Scientist: An arginine stands out at this site, in a loop beside a mostly helical surface. The target is a helix-hairpin-helix motif-containing protein from Gammaproteobacteria: MQGIRFNKLSILLCTLLLTFIATSQLHANGLRDAAQNRISIAQQSAERINVNTASAEQLAALPGIGPSRAEAIIALRNEKGSFTNTNELQQIRGIGAATAARLEPLISF

Our binder is a nanobody, numbered sequentially, which starts as: QVQLQESGGGLVQAGGSLRLSCAASGNTSSIKSTGWYRQAPGKEREFVAGIYSGGITYYADSVKGRFTISRDNAKNTVYLQMNSLKPEDTAVYYCAVALLWGGYGEDEYDYWGQGTQVTVSS

Colleague: The structures and outcomes here are unverified model predictions, not measurements. Every mutation is in the nanobody, and each mutant builds on the running best.

Scientist: The starting design has no reliable pose, so no defined contacts. Would methionine in place of Ile56 and aspartate in place of Glu108 compromise its hold?

Colleague: Unlikely; the predicted hold tightens, making this the running best. Met56 in CDR2 lies against the target's Glu71, Ile74 and Ala75. Asp108 in CDR3 meets the target's Arg93 with a salt bridge and a backbone hydrogen bond. Either mutation could be responsible.

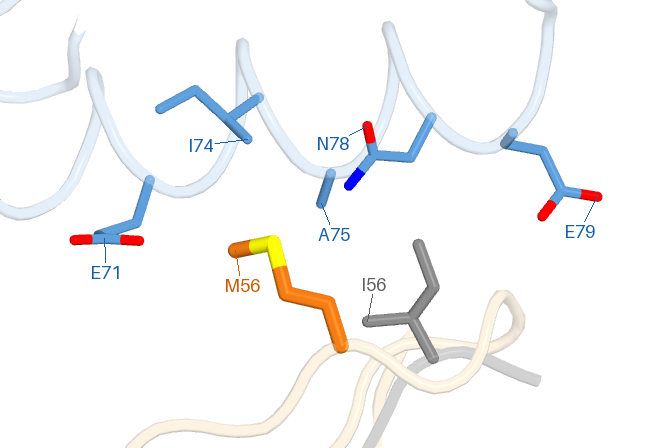
Methionine in place of Ile56 near the target's Glu71, Ile74 and Ala75, with old side chains gray, new ones orange and target residues blue. These views use one predicted model apiece and draw its polar contacts as dashes; some don't hold up in repeat predictions, and the text doesn't count them.

Scientist: Tyr52 in CDR2 rests on the target's Ala75. Does tryptophan there make a stronger or weaker binder?

Colleague: Weaker, as modelled. The larger ring also reaches the target's Ala72, so the contacts don't explain the loss.

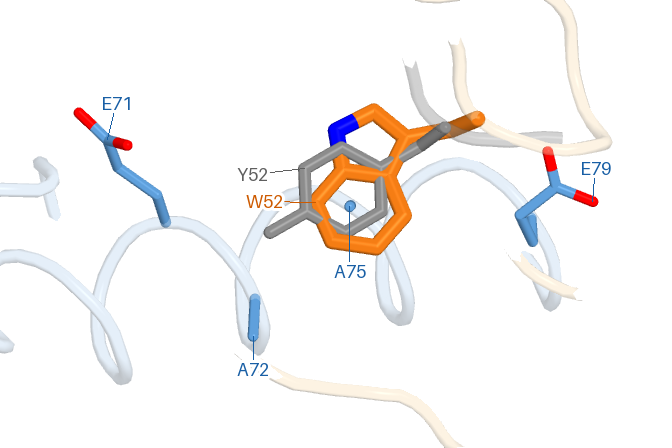
Tryptophan in place of Tyr52, beside the target's Ala72 and Ala75.

Scientist: Asp108 and Asp110 both form salt bridges with the target's Arg93. True or false: glutamate in place of Asp108 with isoleucine in place of Asp110 would outperform the running best.

Colleague: False; it is predicted to fall far short, with no dependable pose. Isoleucine cannot pair with arginine's positive charge, which may contribute.

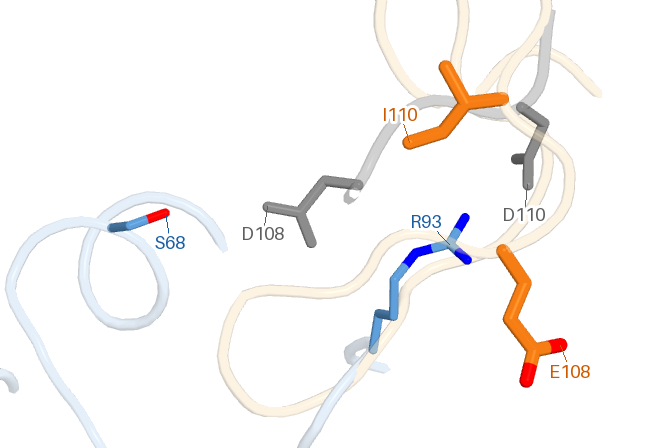
Glutamate in place of Asp108 and isoleucine in place of Asp110, laid onto the earlier pose near the target's Arg93.

Scientist: Leu99 in CDR3 grazes that arginine. With proline in place of Leu99 and tyrosine in place of Asp108, is binding tightened or loosened?

Colleague: Greatly loosened in the model, and the pose becomes uncertain. Proline may distort the loop, while tyrosine removes a negative charge.

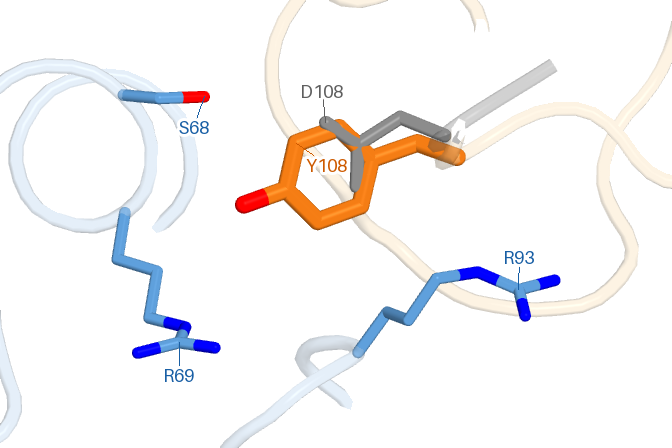
Tyrosine in place of Asp108, with the target's Arg69 and Arg93.

Scientist: Ala98 also brushes the target's Arg93. Does valine in place of Ala98, with arginine in place of Asp108, lose affinity?

Colleague: Yes, much predicted affinity is lost, along with any clear pose. The two arginines may repel, though valine could also be responsible.

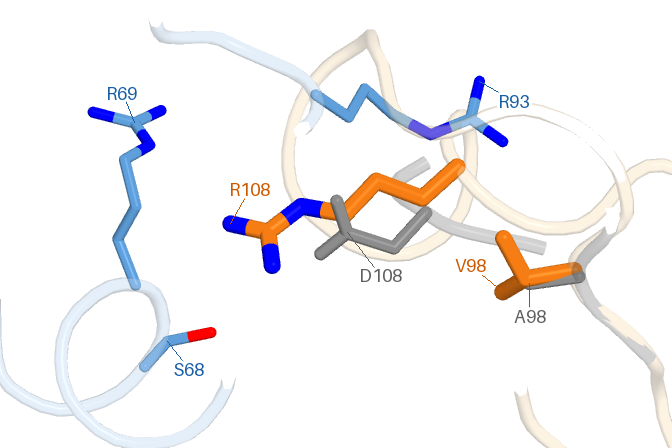
Arginine in place of Asp108 and valine in place of Ala98, laid onto the earlier pose near the target's Arg69 and Arg93.

Scientist: Gly102 in CDR3 skims the target's Ala72, Ile92 and Arg93. Would alanine there compromise the hold?

Colleague: Unlikely; the computed hold tightens, and Ala102 joins the running best. It makes little contact itself, but Leu100 now packs against the target's Gln91, and Trp101 bonds to that residue backbone to backbone. Tyr52 gains the target's Ala72, while Tyr58 leaves its Glu71. Alanine, less flexible than glycine, probably steadies the loop.

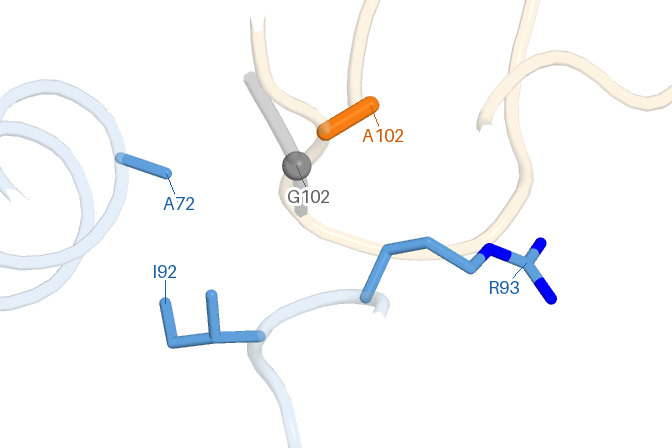
Alanine in place of Gly102, near the target's Ala72, Ile92 and Arg93.

Scientist: Trp101 covers the target's Ala75, Leu76, Gln91 and Ile92, with backbone bonds to its Gln91 and Arg93. Is methionine in place of Trp101, with phenylalanine in place of the lightly touching Ala102, stronger or weaker?

Colleague: Much weaker by prediction, with no trustworthy pose. That hydrophobic patch may need a ring, or phenylalanine may crowd position 102.

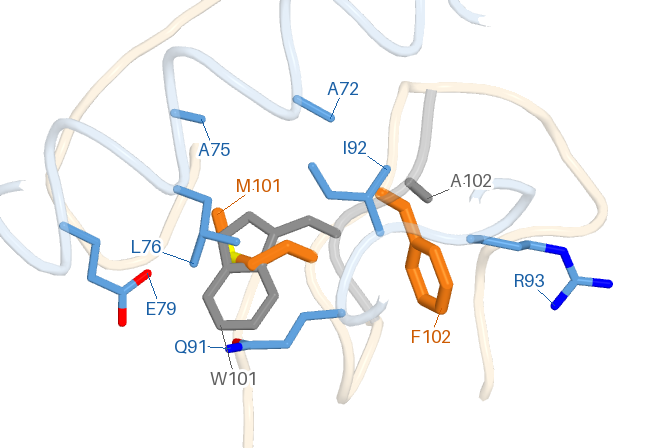
Methionine in place of Trp101 and phenylalanine in place of Ala102, with the target's Ala72, Leu76 and Ile92.

Scientist: Met56 lies on the target's Ile74 and Ala75, and Asp108 still contacts its Arg93. True or false: valine in place of Met56 with glutamate in place of Asp108 would do better.

Colleague: False; it is expected to do far worse, without a settled pose. Short, branched valine may lack methionine's reach along the helix, but its effect isn't isolated.

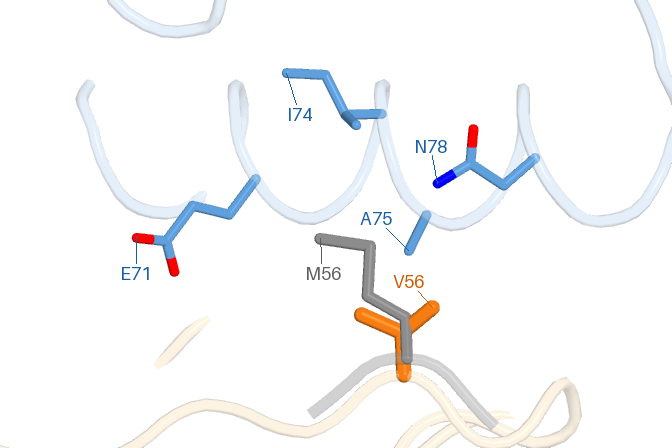
Valine in place of Met56, with the target's Ile74 and Ala75.

Scientist: Leu100 leans on the target's Gln91 and Arg93. With glutamine in place of Leu100 and leucine in place of Asp108, does binding tighten or loosen?

Colleague: It loosens, by the look of the model. Gln100 keeps only the arginine contact, and Trp101 loses its bond to the target's Gln91. Leu108 retains the backbone hydrogen bond, so that bond evidently needs no acidic side chain.

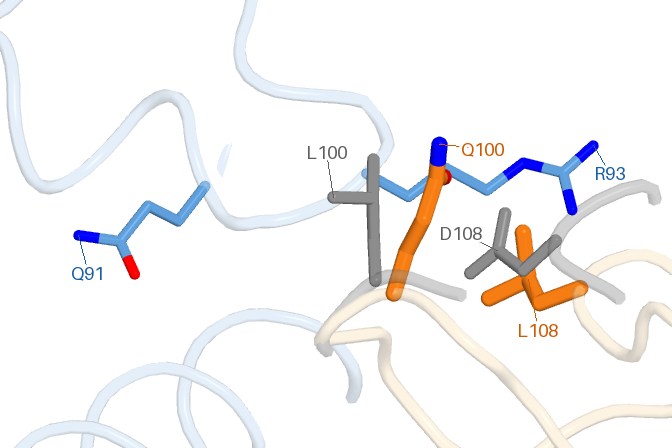
Glutamine in place of Leu100 and leucine in place of Asp108, beside the target's Gln91 and Arg93.

Scientist: Tyr52 contacts the target's Ala72 and Ala75, and Tyr104 in CDR3 its Ser68. Is affinity lost with threonine in place of Tyr52 and glutamate in place of Tyr104?

Colleague: Yes, predicted affinity drops sharply, and no firm pose remains. Two packing rings disappear, and the glutamate may be repelled by the target's Glu71.

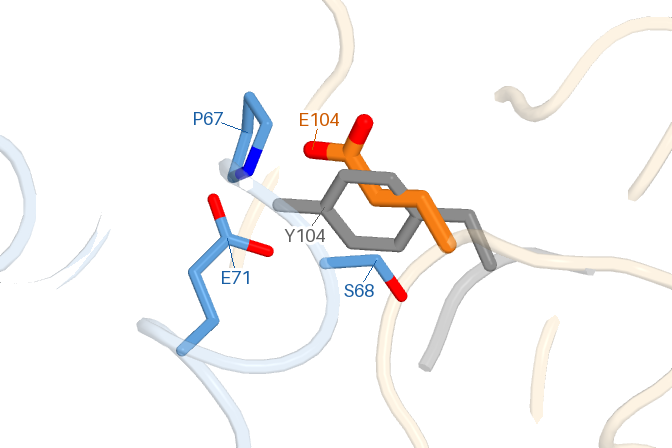
Glutamate in place of Tyr104, with the target's Ser68 and Glu71.

Scientist: Ser53 in CDR2 hydrogen-bonds to the target's Glu79. Would tyrosine in place of Ser53, with proline in place of Tyr104, compromise the hold?

Colleague: Yes, likely severely. Tyr53 lies against that glutamate without bonding to it. Pro104 touches the target's Ser68 and Glu71, with a backbone bond to the serine. The lost hydrogen bond or a constrained CDR3 could explain it.

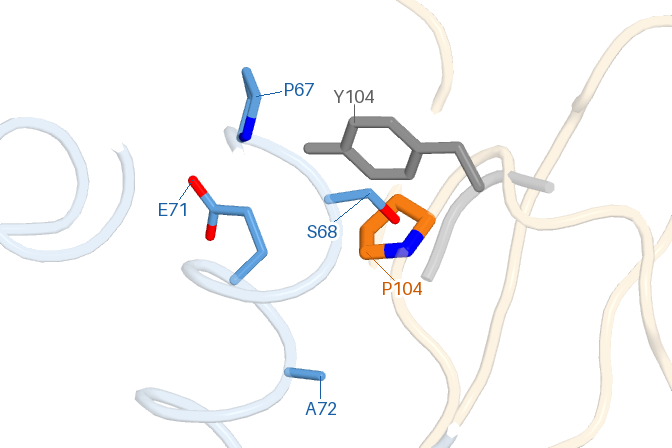
Proline in place of Tyr104, near the target's Ser68 and Glu71.

Scientist: Gly54 bonds to the target's Glu79 through its backbone. Is histidine in place of Gly54 stronger or weaker?

Colleague: Far weaker in the prediction, with no convincing pose. This CDR2 turn probably depends on glycine's small size or backbone freedom.

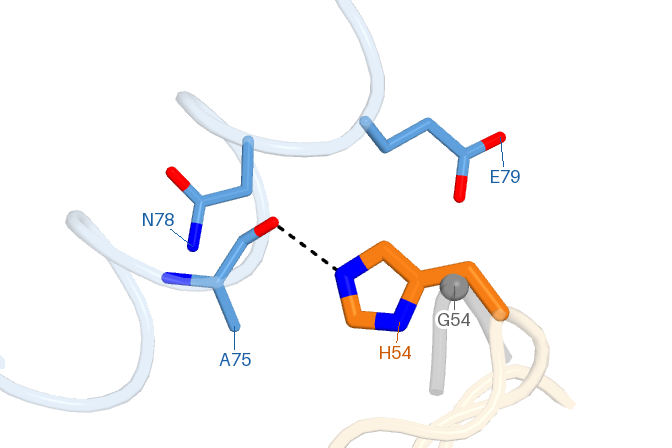
Histidine in place of Gly54, with the target's Ala75, Asn78 and Glu79.

Scientist: Back to Tyr104 on the target's Ser68 and Asp108 on its Arg93. True or false: arginine in place of Tyr104 with glutamate in place of Asp108 would come out ahead.

Colleague: False; they are predicted to roughly tie, so the running best stays. Arg104 makes a salt bridge with the target's Glu71 and a backbone bond to its Ser68, perhaps offsetting the lost ring. Glu108 keeps aspartate's contacts, so it can be tolerated.

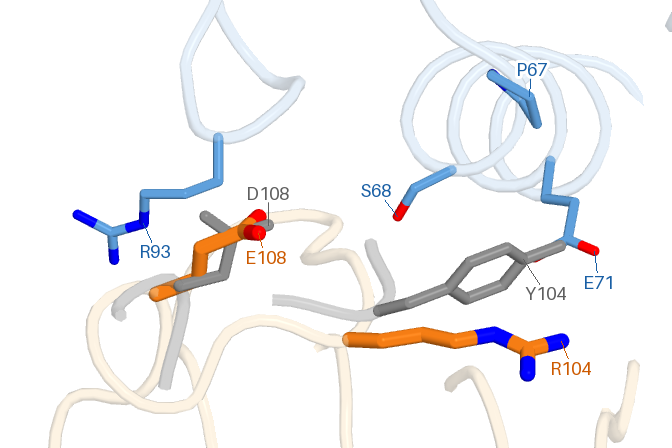
Arginine in place of Tyr104 and glutamate in place of Asp108, near the target's Ser68, Glu71 and Arg93.

Scientist: Tyr58 in CDR2 has no lasting contact, while Trp101 covers the hydrophobic patch. With histidine in place of Tyr58 and phenylalanine in place of Trp101, is binding tightened or loosened?

Colleague: Tightened, as computed, and both carry forward. His58 just grazes the target's Glu71. Phe101 keeps both backbone bonds and packs against the target's Ala75, Leu76 and Ile92. The smaller ring may fit better, though the credit can't be divided.

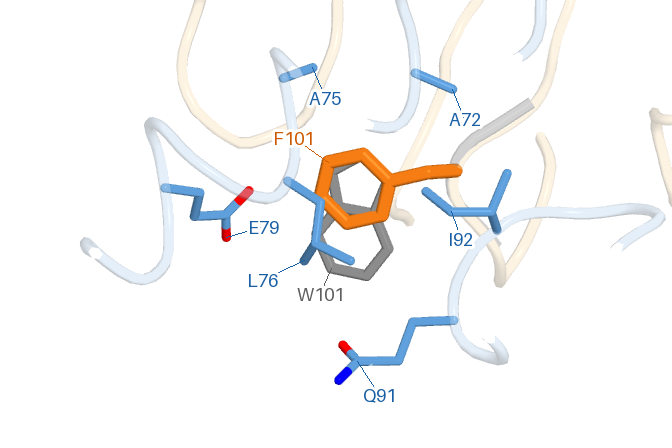
Phenylalanine in place of Trp101, among the target's Ala75, Leu76 and Ile92.

Scientist: Tyr52 still spans the target's two alanines, and Tyr104 now touches its Ser68 and hydrogen-bonds to its Glu71. Does histidine in place of Tyr52, with lysine in place of Tyr104, lose affinity?

Colleague: Yes, the predicted loss is large. His52 reaches only the target's Ala75, and Lys104 makes just a backbone bond to its Ser68, with no salt bridge. Reduced packing is a plausible cause.

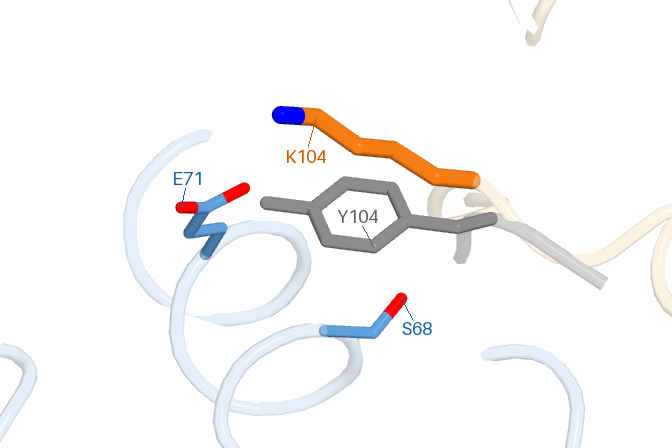
Lysine in place of Tyr104, beside the target's Ser68 and Glu71.

Scientist: From those same contacts, would tryptophan in place of Tyr52 compromise the hold if paired with arginine in place of His58, which skims the target's Glu71?

Colleague: Unlikely; the modelled hold tightens, giving a new running best. Trp52 spans the target's Glu71, Ala72 and Ala75, and Met56 gains its Asn78. Arg58 only brushes that glutamate, though their charges are complementary. Tryptophan alone fared worse earlier, so its value may depend on the surrounding residues.

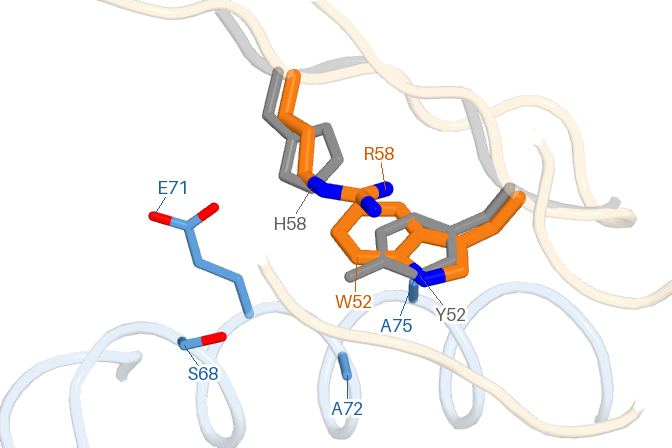
Tryptophan in place of Tyr52 and arginine in place of His58, near the target's Glu71, Ala72 and Ala75.

Scientist: Gly54 bonds to the target's Glu79, and Phe101 now touches that residue as well as the patch. Is tyrosine in place of Gly54, with tryptophan in place of Phe101, stronger or weaker?

Colleague: Much weaker, the model suggests. Tyr54 lies on the target's Ala75, Asn78 and Glu79, but neither it nor Ser53 hydrogen-bonds to the glutamate. Trp101 lacks the backbone bond to the target's Gln91. Since tryptophan served earlier, I mainly suspect the loss of glycine.

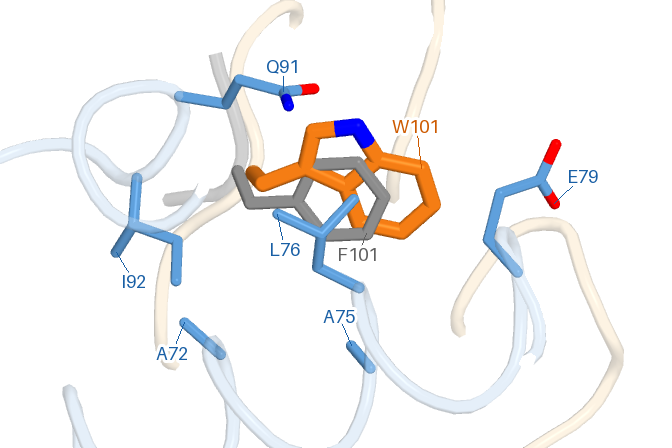
Tryptophan in place of Phe101, among the target's Leu76, Gln91 and Ile92.

Scientist: Leu100 rests on the target's Gln91 and Arg93, and Tyr104 bonds to its Ser68 and Glu71. True or false: asparagine in place of Leu100 with methionine in place of Tyr104 would outperform the running best.

Colleague: False; it is predicted to trail far behind. Asn100 scarcely reaches the target's Arg93, Met104 only skims its Ser68, and Phe101 loses its bond to Gln91. Arg58 gains a salt bridge with the target's Glu71, apparently too little to compensate.

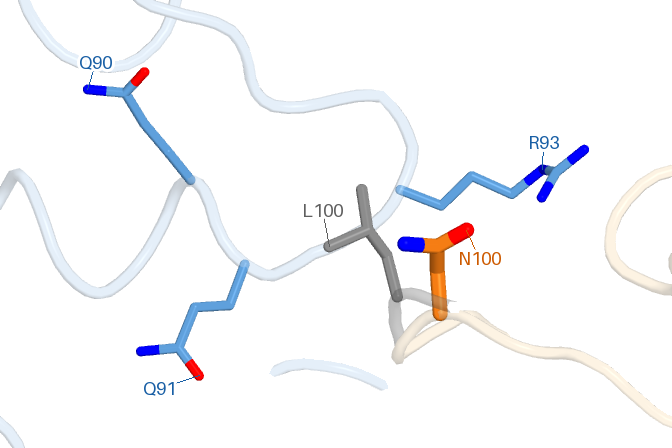
Asparagine in place of Leu100, near the target's Gln91 and Arg93.

Scientist: Which design is best overall?

Colleague: The one carrying Trp52, Met56, Arg58, Phe101, Ala102 and Asp108, with a confident pose and far better predicted binding than the start: QVQLQESGGGLVQAGGSLRLSCAASGNTSSIKSTGWYRQAPGKEREFVAGIWSGGMTRYADSVKGRFTISRDNAKNTVYLQMNSLKPEDTAVYYCAVALLFAGYGEDDYDYWGQGTQVTVSS

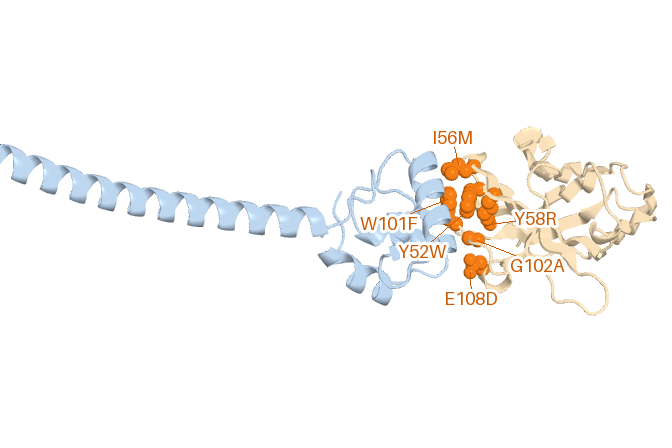
The whole final complex, with the target pale blue, the binder pale orange and side chains that differ from the start as orange spheres.

Scientist: What does this target want from a binder?

Colleague: The predictions favor an aromatic ring at binder position 101, over the target's Ala75, Leu76 and Ile92, with backbone bonds to its Gln91 and Arg93. Leucine at 100 and alanine at 102 appear to support that arrangement. Acidic residues at 108 and 110 suit the target's Arg93, with Asp110 supplying the final salt bridge.

Along the helix, they favor a large aromatic at 52, methionine at 56, and tyrosine, or possibly arginine, at 104 facing the target's Ser68 and Glu71. Ser53 and Gly54 provide the hydrogen bonds to its Glu79.

The clearest thing to avoid is bulk at 54. Bulk at 53 or 102, polar residues at 100, small ones at 52 and charges that repel the target's also look unfavorable, though each appears only alongside another mutation.